Engineer: The target is a response regulator receiver protein from Beijerinckiaceae, possibly a single domain of it. The site spans a helix and neighboring loops, with both hydrophobic and charged side chains.

Target sequence: MSGDGQTKPRILIVEDEPFIALTLEDMLDELGFALVATVSQVGEALDLAGREQLDCALLDVNLGSEKIDPVADLLAQRGCKFIFTTGYGRSGIPAGHTDRPVLQKPFRMDDLSSVLKATLDSPAAG

The starting minibinder, 92 residues long: SAREARIRELEGLLELYAGFYVALVEEMQAYGIELPESKYVSRVPDVARALSRMPEFDEARMNKIQLALVKKYRYLRDTFLGLYRELQRLRQ

A model of the two together, with the target as the first chain:
């Protein structure tokens, strides 16, 4: 029996713009990832990041007036991988996480696929 | 002023969404969805014009992937044109 009991990698999306969130959800589904949740606020993201098993998170650096820093800090503390998404002309990468992968908006399916594959294949411990 | 700050915010958002429009149109064309006069449109006023002239899609002849792309196009159209109308009102 050489079958692969493959489970889809589990992804959290933190994004407050509905079109971009929908785009990411559709792309993850097509790429074979499991969506744990899409949330638009830091408090919700912290709750899920603290209690859910995640393989990776996509973290928008621009969530209105809120900073993504606490979510990134918690995920790093838990050894969970994450990728920042950044808006056009805006950069808010937390100073403690400048070595993390970044997905520049606007992005296409190939951009997302490449960064997720590179991130999930990385041997780095959090 | 608050008005001027909102104008700059809308300009930034519209530029971001124009970038997503370009990517979406490219993907739609790759899946065989016909978008007349939309090719290589990338500037905000031109994107607004293209979205205002959204064609009627023959959805009965589309597969699941094409239908998902058309749904995204409609969502982008509504979002973009809403922001664009707000910007035009503030510039009055």
């Amino acid at each position: 029996m050489s079958g692969d009991g493959q489970t889809k990698p589990r992804i959290l999306i933190v994004e407050d713009e509905p079109f971009i969130a929908l785009t990411l959800e559709d792309m993850l589904d097509e790429l074979g990832f499991a969506l744990v949740a899409t949330v638009s606020q830091v408090g919700e993201a912290l709750d899920l990041a603290g209690r859910e098993q995640l393989d990776c998170a996509l973290l928008d650096v621009n969530l209105g007036s809120e900073k993504i820093d606490p979510v990134a800090d918690l995920l790093a503390q838990r050894g969970c991988k994450f990728i920042f998404t950044t808006g056009y002309g805006r950069s808010g990468i937390p100073a403690g996480h400048t070595d993390r992968p970044v997905l520049q908006k606007p992005f296409r399916m190939d951009d997302l696929s490449s960064v997720l594959k590179a991130t999930l294949d990385s041997p780095a411990a959090g | 002023s608050a008005r001027e700050a909102r104008i700059r915010e809308l300009e930034g958002l519209l530029e971001l969404y124009a970038g997503f429009y370009v990517a979406l149109v490219e993907e739609m064309q790759a899946y065989g969805i016909e978008l007349p006069e939309s090719k290589y449109v990338s500037r905000v006023p031109d994107v607004a014009r293209a979205l205002s002239r959204m064609p009627e899609f023959d959805e009965a002849r589309m597969n699941k992937i094409q239908l998902a792309l058309v749904k995204k196009y409609r969502y982008l159209r509504d979002t973009f044109l809403g922001l664009y109308r707000e910007l035009q009102r503030l510039r009055q």

Analyst: All structures and outcomes here are computed rather than measured, and each effect reflects how a structure prediction model scores the interface.

Engineer: What happens with E15S and L16K in the binder's first helix? Glu15 grazes target Tyr88, and Leu16 rests against target Tyr88 and Lys105.

Analyst: This candidate scores below the start, with no reliable placement on the target. A lysine beside target Lys105 may be repelled, but the two mutations aren't separated.

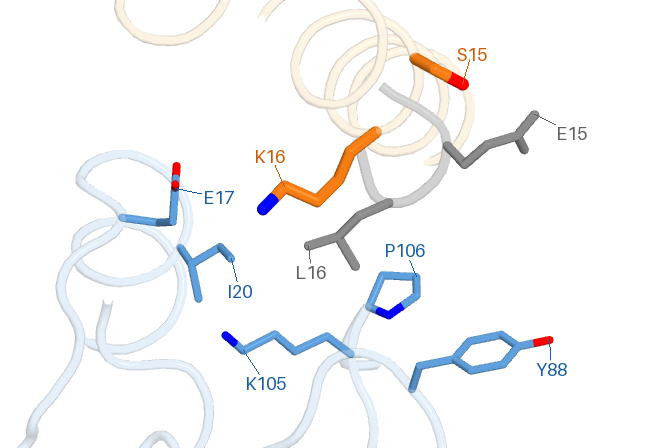
L16K and E15S near target Tyr88 and Lys105, with old side chains gray, new ones orange and target residues blue. Only one of the repeated predictions is pictured each time, with dashes for its possible hydrogen bonds; the text follows the consensus of the predictions, so the two can differ.

Engineer: Binder Glu26 forms a salt bridge with target Arg108. What does E26N do?

Analyst: It is expected to reduce affinity, and the binding geometry is uncertain. Asparagine is shorter and neutral, so losing the charge pair is the likely cost.

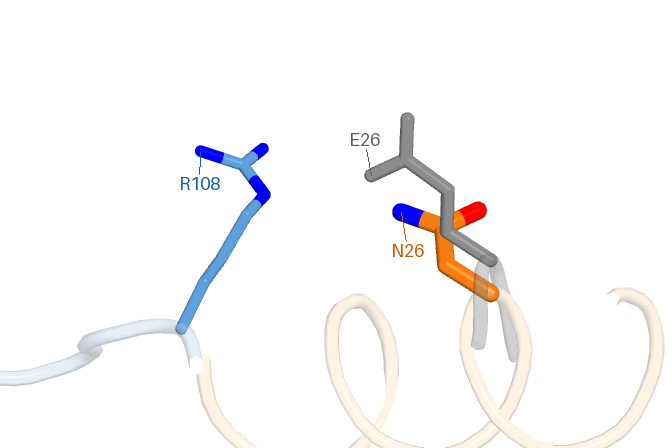
E26N beside target Arg108.

Engineer: And F20L? Binder Phe20, also in the first helix, sits among target Phe19, Ile20, Lys105, Pro106 and Phe107.

Analyst: That gives a poorer predicted binder, without a dependable pose. Leucine is still hydrophobic, which suggests that the ring's size and flat shape matter too.

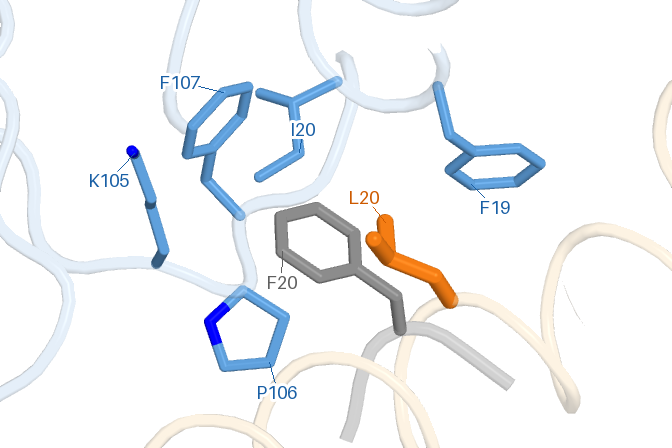
F20L among target Phe19, Ile20, Lys105, Pro106 and Phe107.

Engineer: How about F20Y with L76K? Leu76, in the binder's third helix, touches target Phe19, as binder Phe20 does.

Analyst: The pair is computed to be unfavorable, and its contacts are unresolved. Both mutations bring polar groups toward a hydrophobic surface, and either could be responsible.

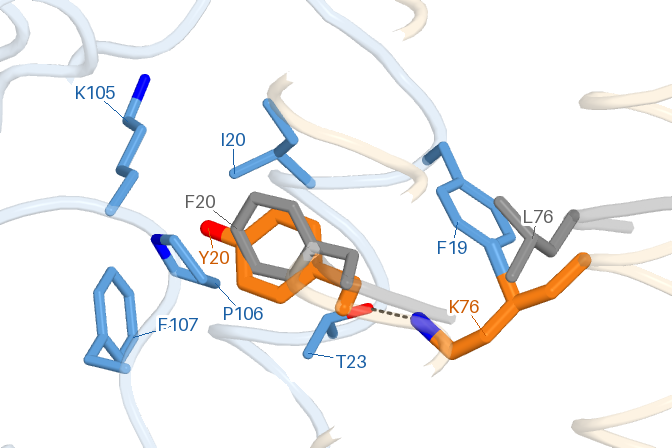
F20Y and L76K near target Phe19, Ile20 and Thr23.

Engineer: Binder Lys72 makes a salt bridge to target Asp26. What if K72M accompanies F20S?

Analyst: The candidate scores below the working design, still the starting sequence, and finds no clear binding mode. Serine gives up the ring and methionine the charge, so both may contribute.

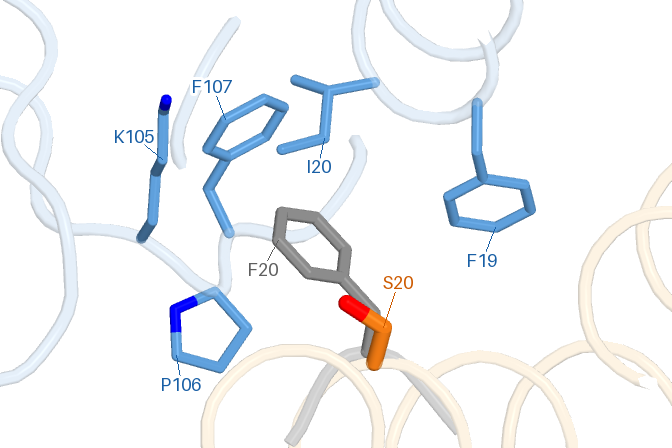
F20S near target Phe19, Ile20 and Pro106, with the variant overlaid on the earlier design's pose.

Engineer: What about F20H plus V47I? Val47, in the binder's second helix, has no consistent contact with the target.

Analyst: Together they are expected to reduce affinity. No trustworthy pose emerges, but I suspect histidine's smaller, more polar ring suits the hydrophobic patch less well.

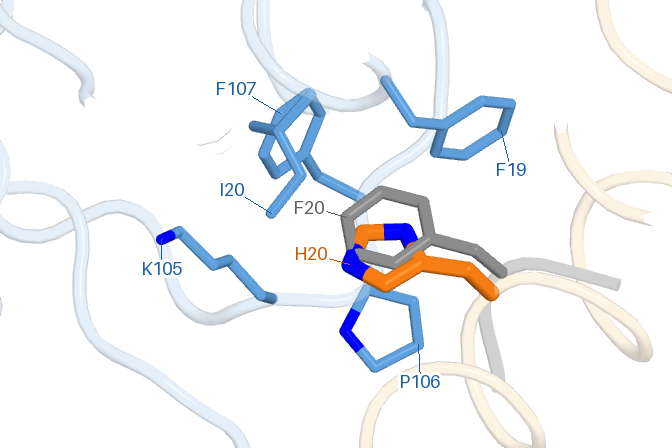
F20H facing target Phe19, Ile20 and Phe107.

Engineer: And F20K with Y31P? Binder Tyr31 only brushes target Glu30.

Analyst: This is a poorer predicted binder, with its position undetermined. Lysine would put a charge against nonpolar side chains, while proline could distort the first helix.

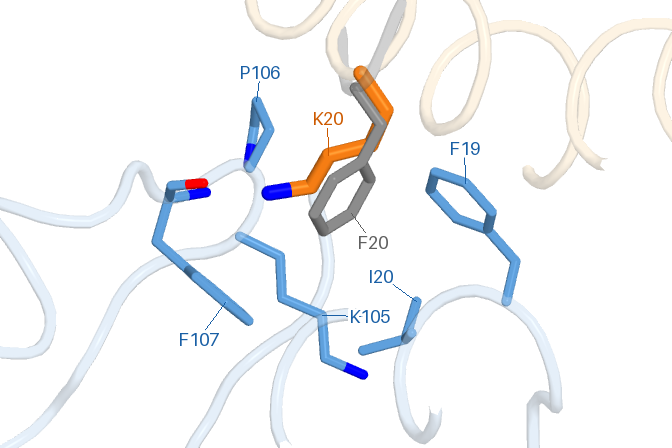
F20K near target Phe19, Ile20 and Lys105, with the variant superimposed on the earlier design's pose.

Engineer: Binder Tyr17 lies against target Glu17 and hydrogen bonds to it. How do Y17F and F20I fare?

Analyst: They score below the working design, leaving no reliable contacts to inspect. Y17F removes the hydrogen-bonding hydroxyl, and F20I swaps a flat ring for a branched chain. Either might explain it.

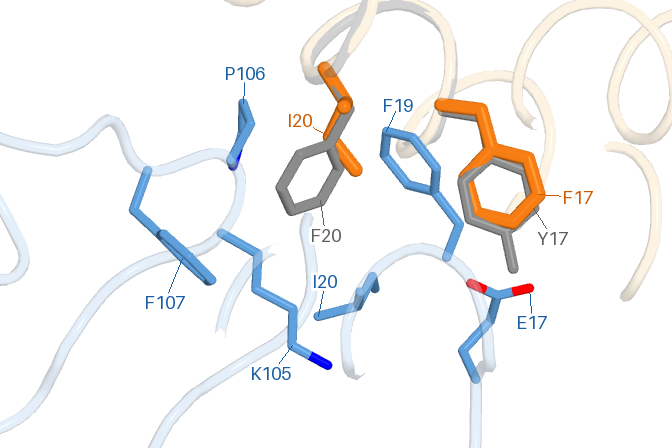
F20I and Y17F near target Glu17, Phe19 and Ile20, with the variant placed on the earlier design's pose.

Engineer: Suppose F20S, at the hydrophobic patch, is paired with V47I, away from the interface?

Analyst: That is computed to be unfavorable, with an uncertain pose. F20S now fares poorly even with binder Lys72 intact, which points toward the missing ring, although V47I isn't tested alone.

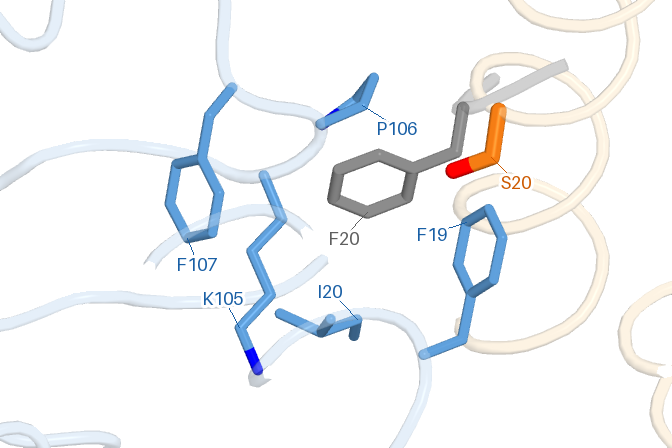
F20S among target Phe19, Ile20, Lys105, Pro106 and Phe107.

Engineer: What does L16F do by itself, replacing the leucine that meets target Tyr88 and Lys105?

Analyst: It scores about level with the working design and isn't kept. Binder Phe16 contacts target Ile20, Pro106 and Phe107 instead, while binder Phe20 loses target Lys105 and Phe107 and gains Thr23. Binder Tyr17 shifts its packing from target Glu17 to Ile20, and binder Lys72 reaches target Leu22. The gains and losses seem to cancel.

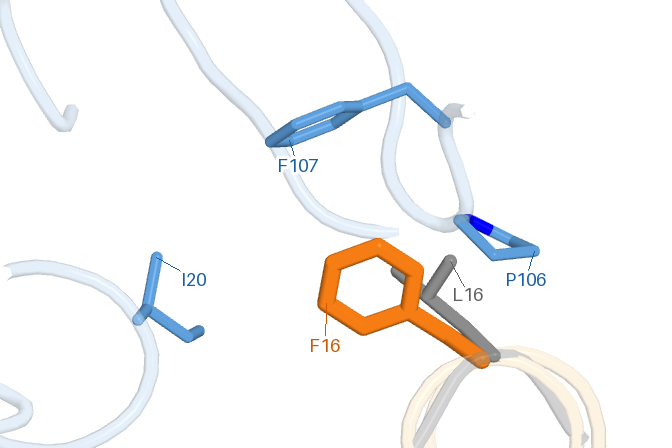
L16F near target Ile20, Pro106 and Phe107, with the old binder overlaid on the new pose.

Engineer: And F20Y with L76V, where both original residues touch target Phe19?

Analyst: The combination is expected to reduce affinity, and the binder can't be placed with confidence. Position 76 stays nonpolar, but valine's shorter reach or burial of tyrosine's hydroxyl could be costly.

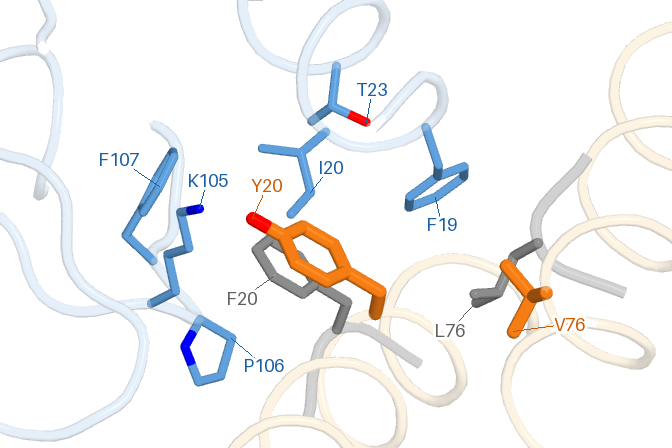
F20Y and L76V near target Phe19, Ile20 and Thr23.

Engineer: At those same positions, what about F20E and L76I?

Analyst: They make a poorer predicted binder with no well-defined interface. Isoleucine is a conservative replacement, so a carboxylate in the hydrophobic patch is the likelier cause.

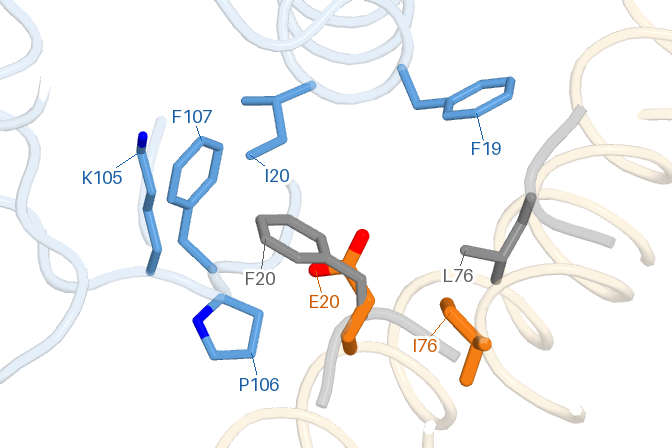
F20E and L76I beside target Phe19, Ile20 and Pro106.

Engineer: What comes of K72Q alone, at the binder lysine that pairs with target Asp26?

Analyst: It is expected to enhance affinity, and this becomes the working design. The pose shifts, with binder Gln72 against target Thr23. Binder Tyr17 gains target Ile20, while binder Tyr75 loses target Pro18. Binder Glu27 meets target Arg108 but also approaches the like-charged target Asp110. Perhaps the new seating outweighs the lost salt bridge, though these mixed contacts don't settle it.

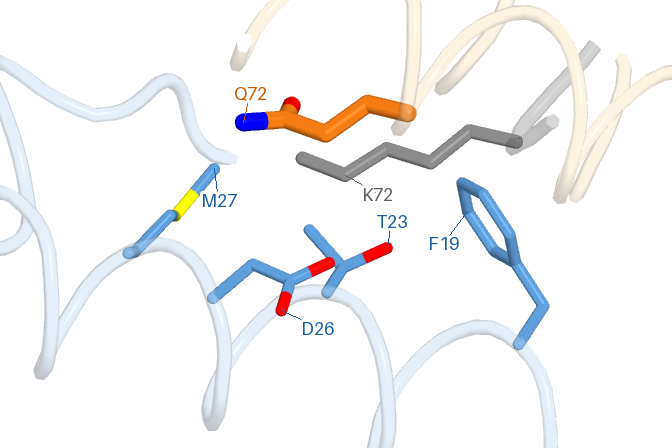
K72Q near target Phe19, Thr23, Asp26 and Met27.

Engineer: In that design, binder Tyr31 grazes target Asp110, and binder Lys71 forms a salt bridge with target Asp26. What do Y31R and K71R do?

Analyst: The candidate scores far above the working design, so both mutations join K72Q. Binder Arg31 forms a salt bridge with target Glu30, and binder Arg71 keeps the bridge to target Asp26 while leaning on Leu22. Binder Lys64 pairs with target Asp29, binder Ile65 meets target Glu30, and binder Ala23 meets target Arg108. Binder Glu27 leaves target Arg108 and Asp110, and binder Gln72 leaves target Thr23. Better charge matching along the target's acidic helix plausibly explains the gain, but neither mutation can be credited alone.

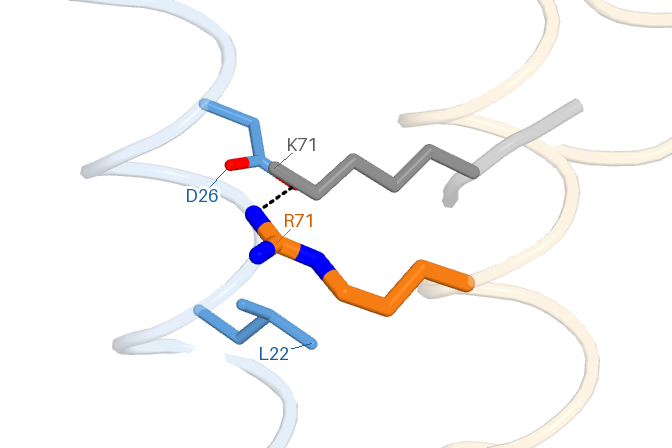
K71R beside target Leu22 and Asp26.

Engineer: How about L16M with Y75V? Binder Leu16 now touches target Lys105, and binder Tyr75 touches target Pro18, Phe19 and Leu22.

Analyst: The pair is computed to be favorable and is carried forward. Binder Met16 reaches target Ile20 and Tyr88 as well as Lys105, while binder Val75 retains target Phe19 and Leu22. Flexible methionine may fit this surface more fully than leucine, without disturbing its neighbors as phenylalanine does. The valine could also contribute.

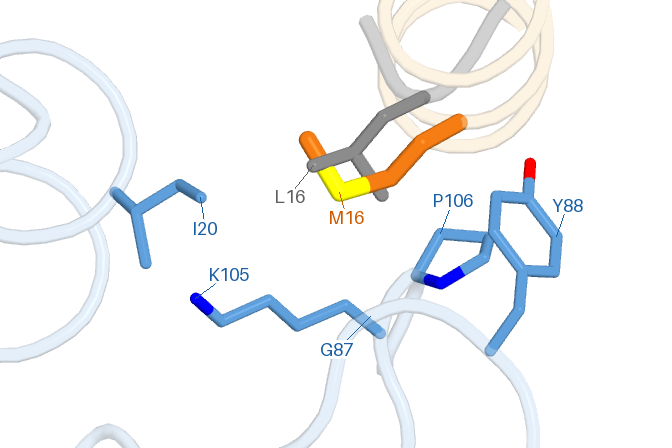
L16M among target Ile20, Gly87, Tyr88, Lys105 and Pro106.

Engineer: And F20N with Q72H? Binder Phe20 occupies its original patch, while binder Gln72 now contacts target Leu22 and hydrogen bonds to target Asp26.

Analyst: That is a far poorer predicted binder, lacking a credible pose, so the working design stands. Small, polar asparagine probably can't replace the ring's packing, and histidine may not preserve the hydrogen bond.

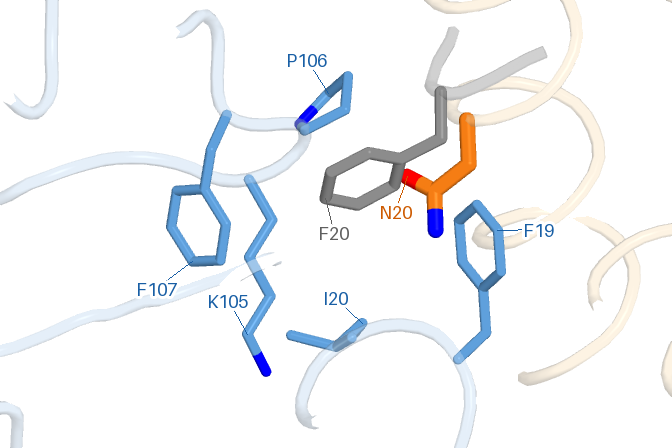
F20N facing target Phe19, Ile20, Lys105, Pro106 and Phe107.

Engineer: Which design ranks highest overall?

Analyst: The one carrying L16M, Y31R, K71R, K72Q and Y75V. It scores far above the start, and its interface is predicted with confidence.

Its sequence: SAREARIRELEGLLEMYAGFYVALVEEMQARGIELPESKYVSRVPDVARALSRMPEFDEARMNKIQLALVRQYRVLRDTFLGLYRELQRLRQ

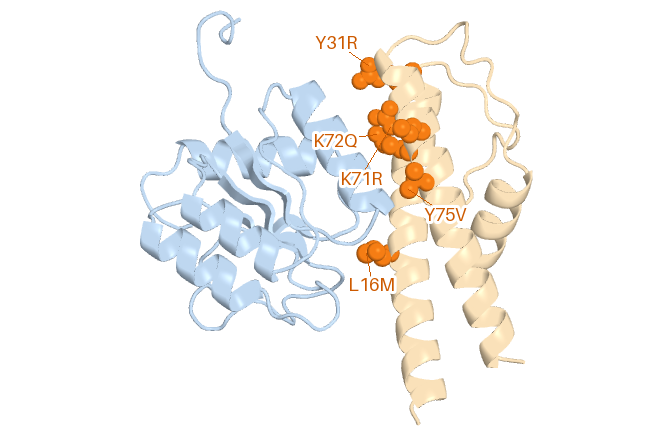
The final complex, with the target pale blue, the binder pale orange and side chains that differ from the start as orange spheres.

Engineer: So what does this target want from a binder?

Analyst: The predictions favor a hydrophobic center flanked by matched charges. At binder position 20 they favor phenylalanine, set against target Phe19, Ile20 and the loop from Lys105 to Phe107. Every candidate replacing it scores lower, though only leucine is tested alone. Around it, the best design has flexible, nonpolar Met16, with Leu24, Val75 and Leu76 covering target Phe19 and binder Tyr17 hydrogen bonding to target Glu17.

At the edges, they favor an acid at binder position 26 for target Arg108, and positive side chains at binder positions 31, 64 and 71 for target Glu30, Asp29 and Asp26, respectively. At binder position 72, neutral glutamine is preferred to lysine, so a salt bridge isn't always worth keeping. The predictions argue against replacing binder Phe20, removing the charge of binder Glu26 or, less conclusively, putting charged side chains into the hydrophobic center.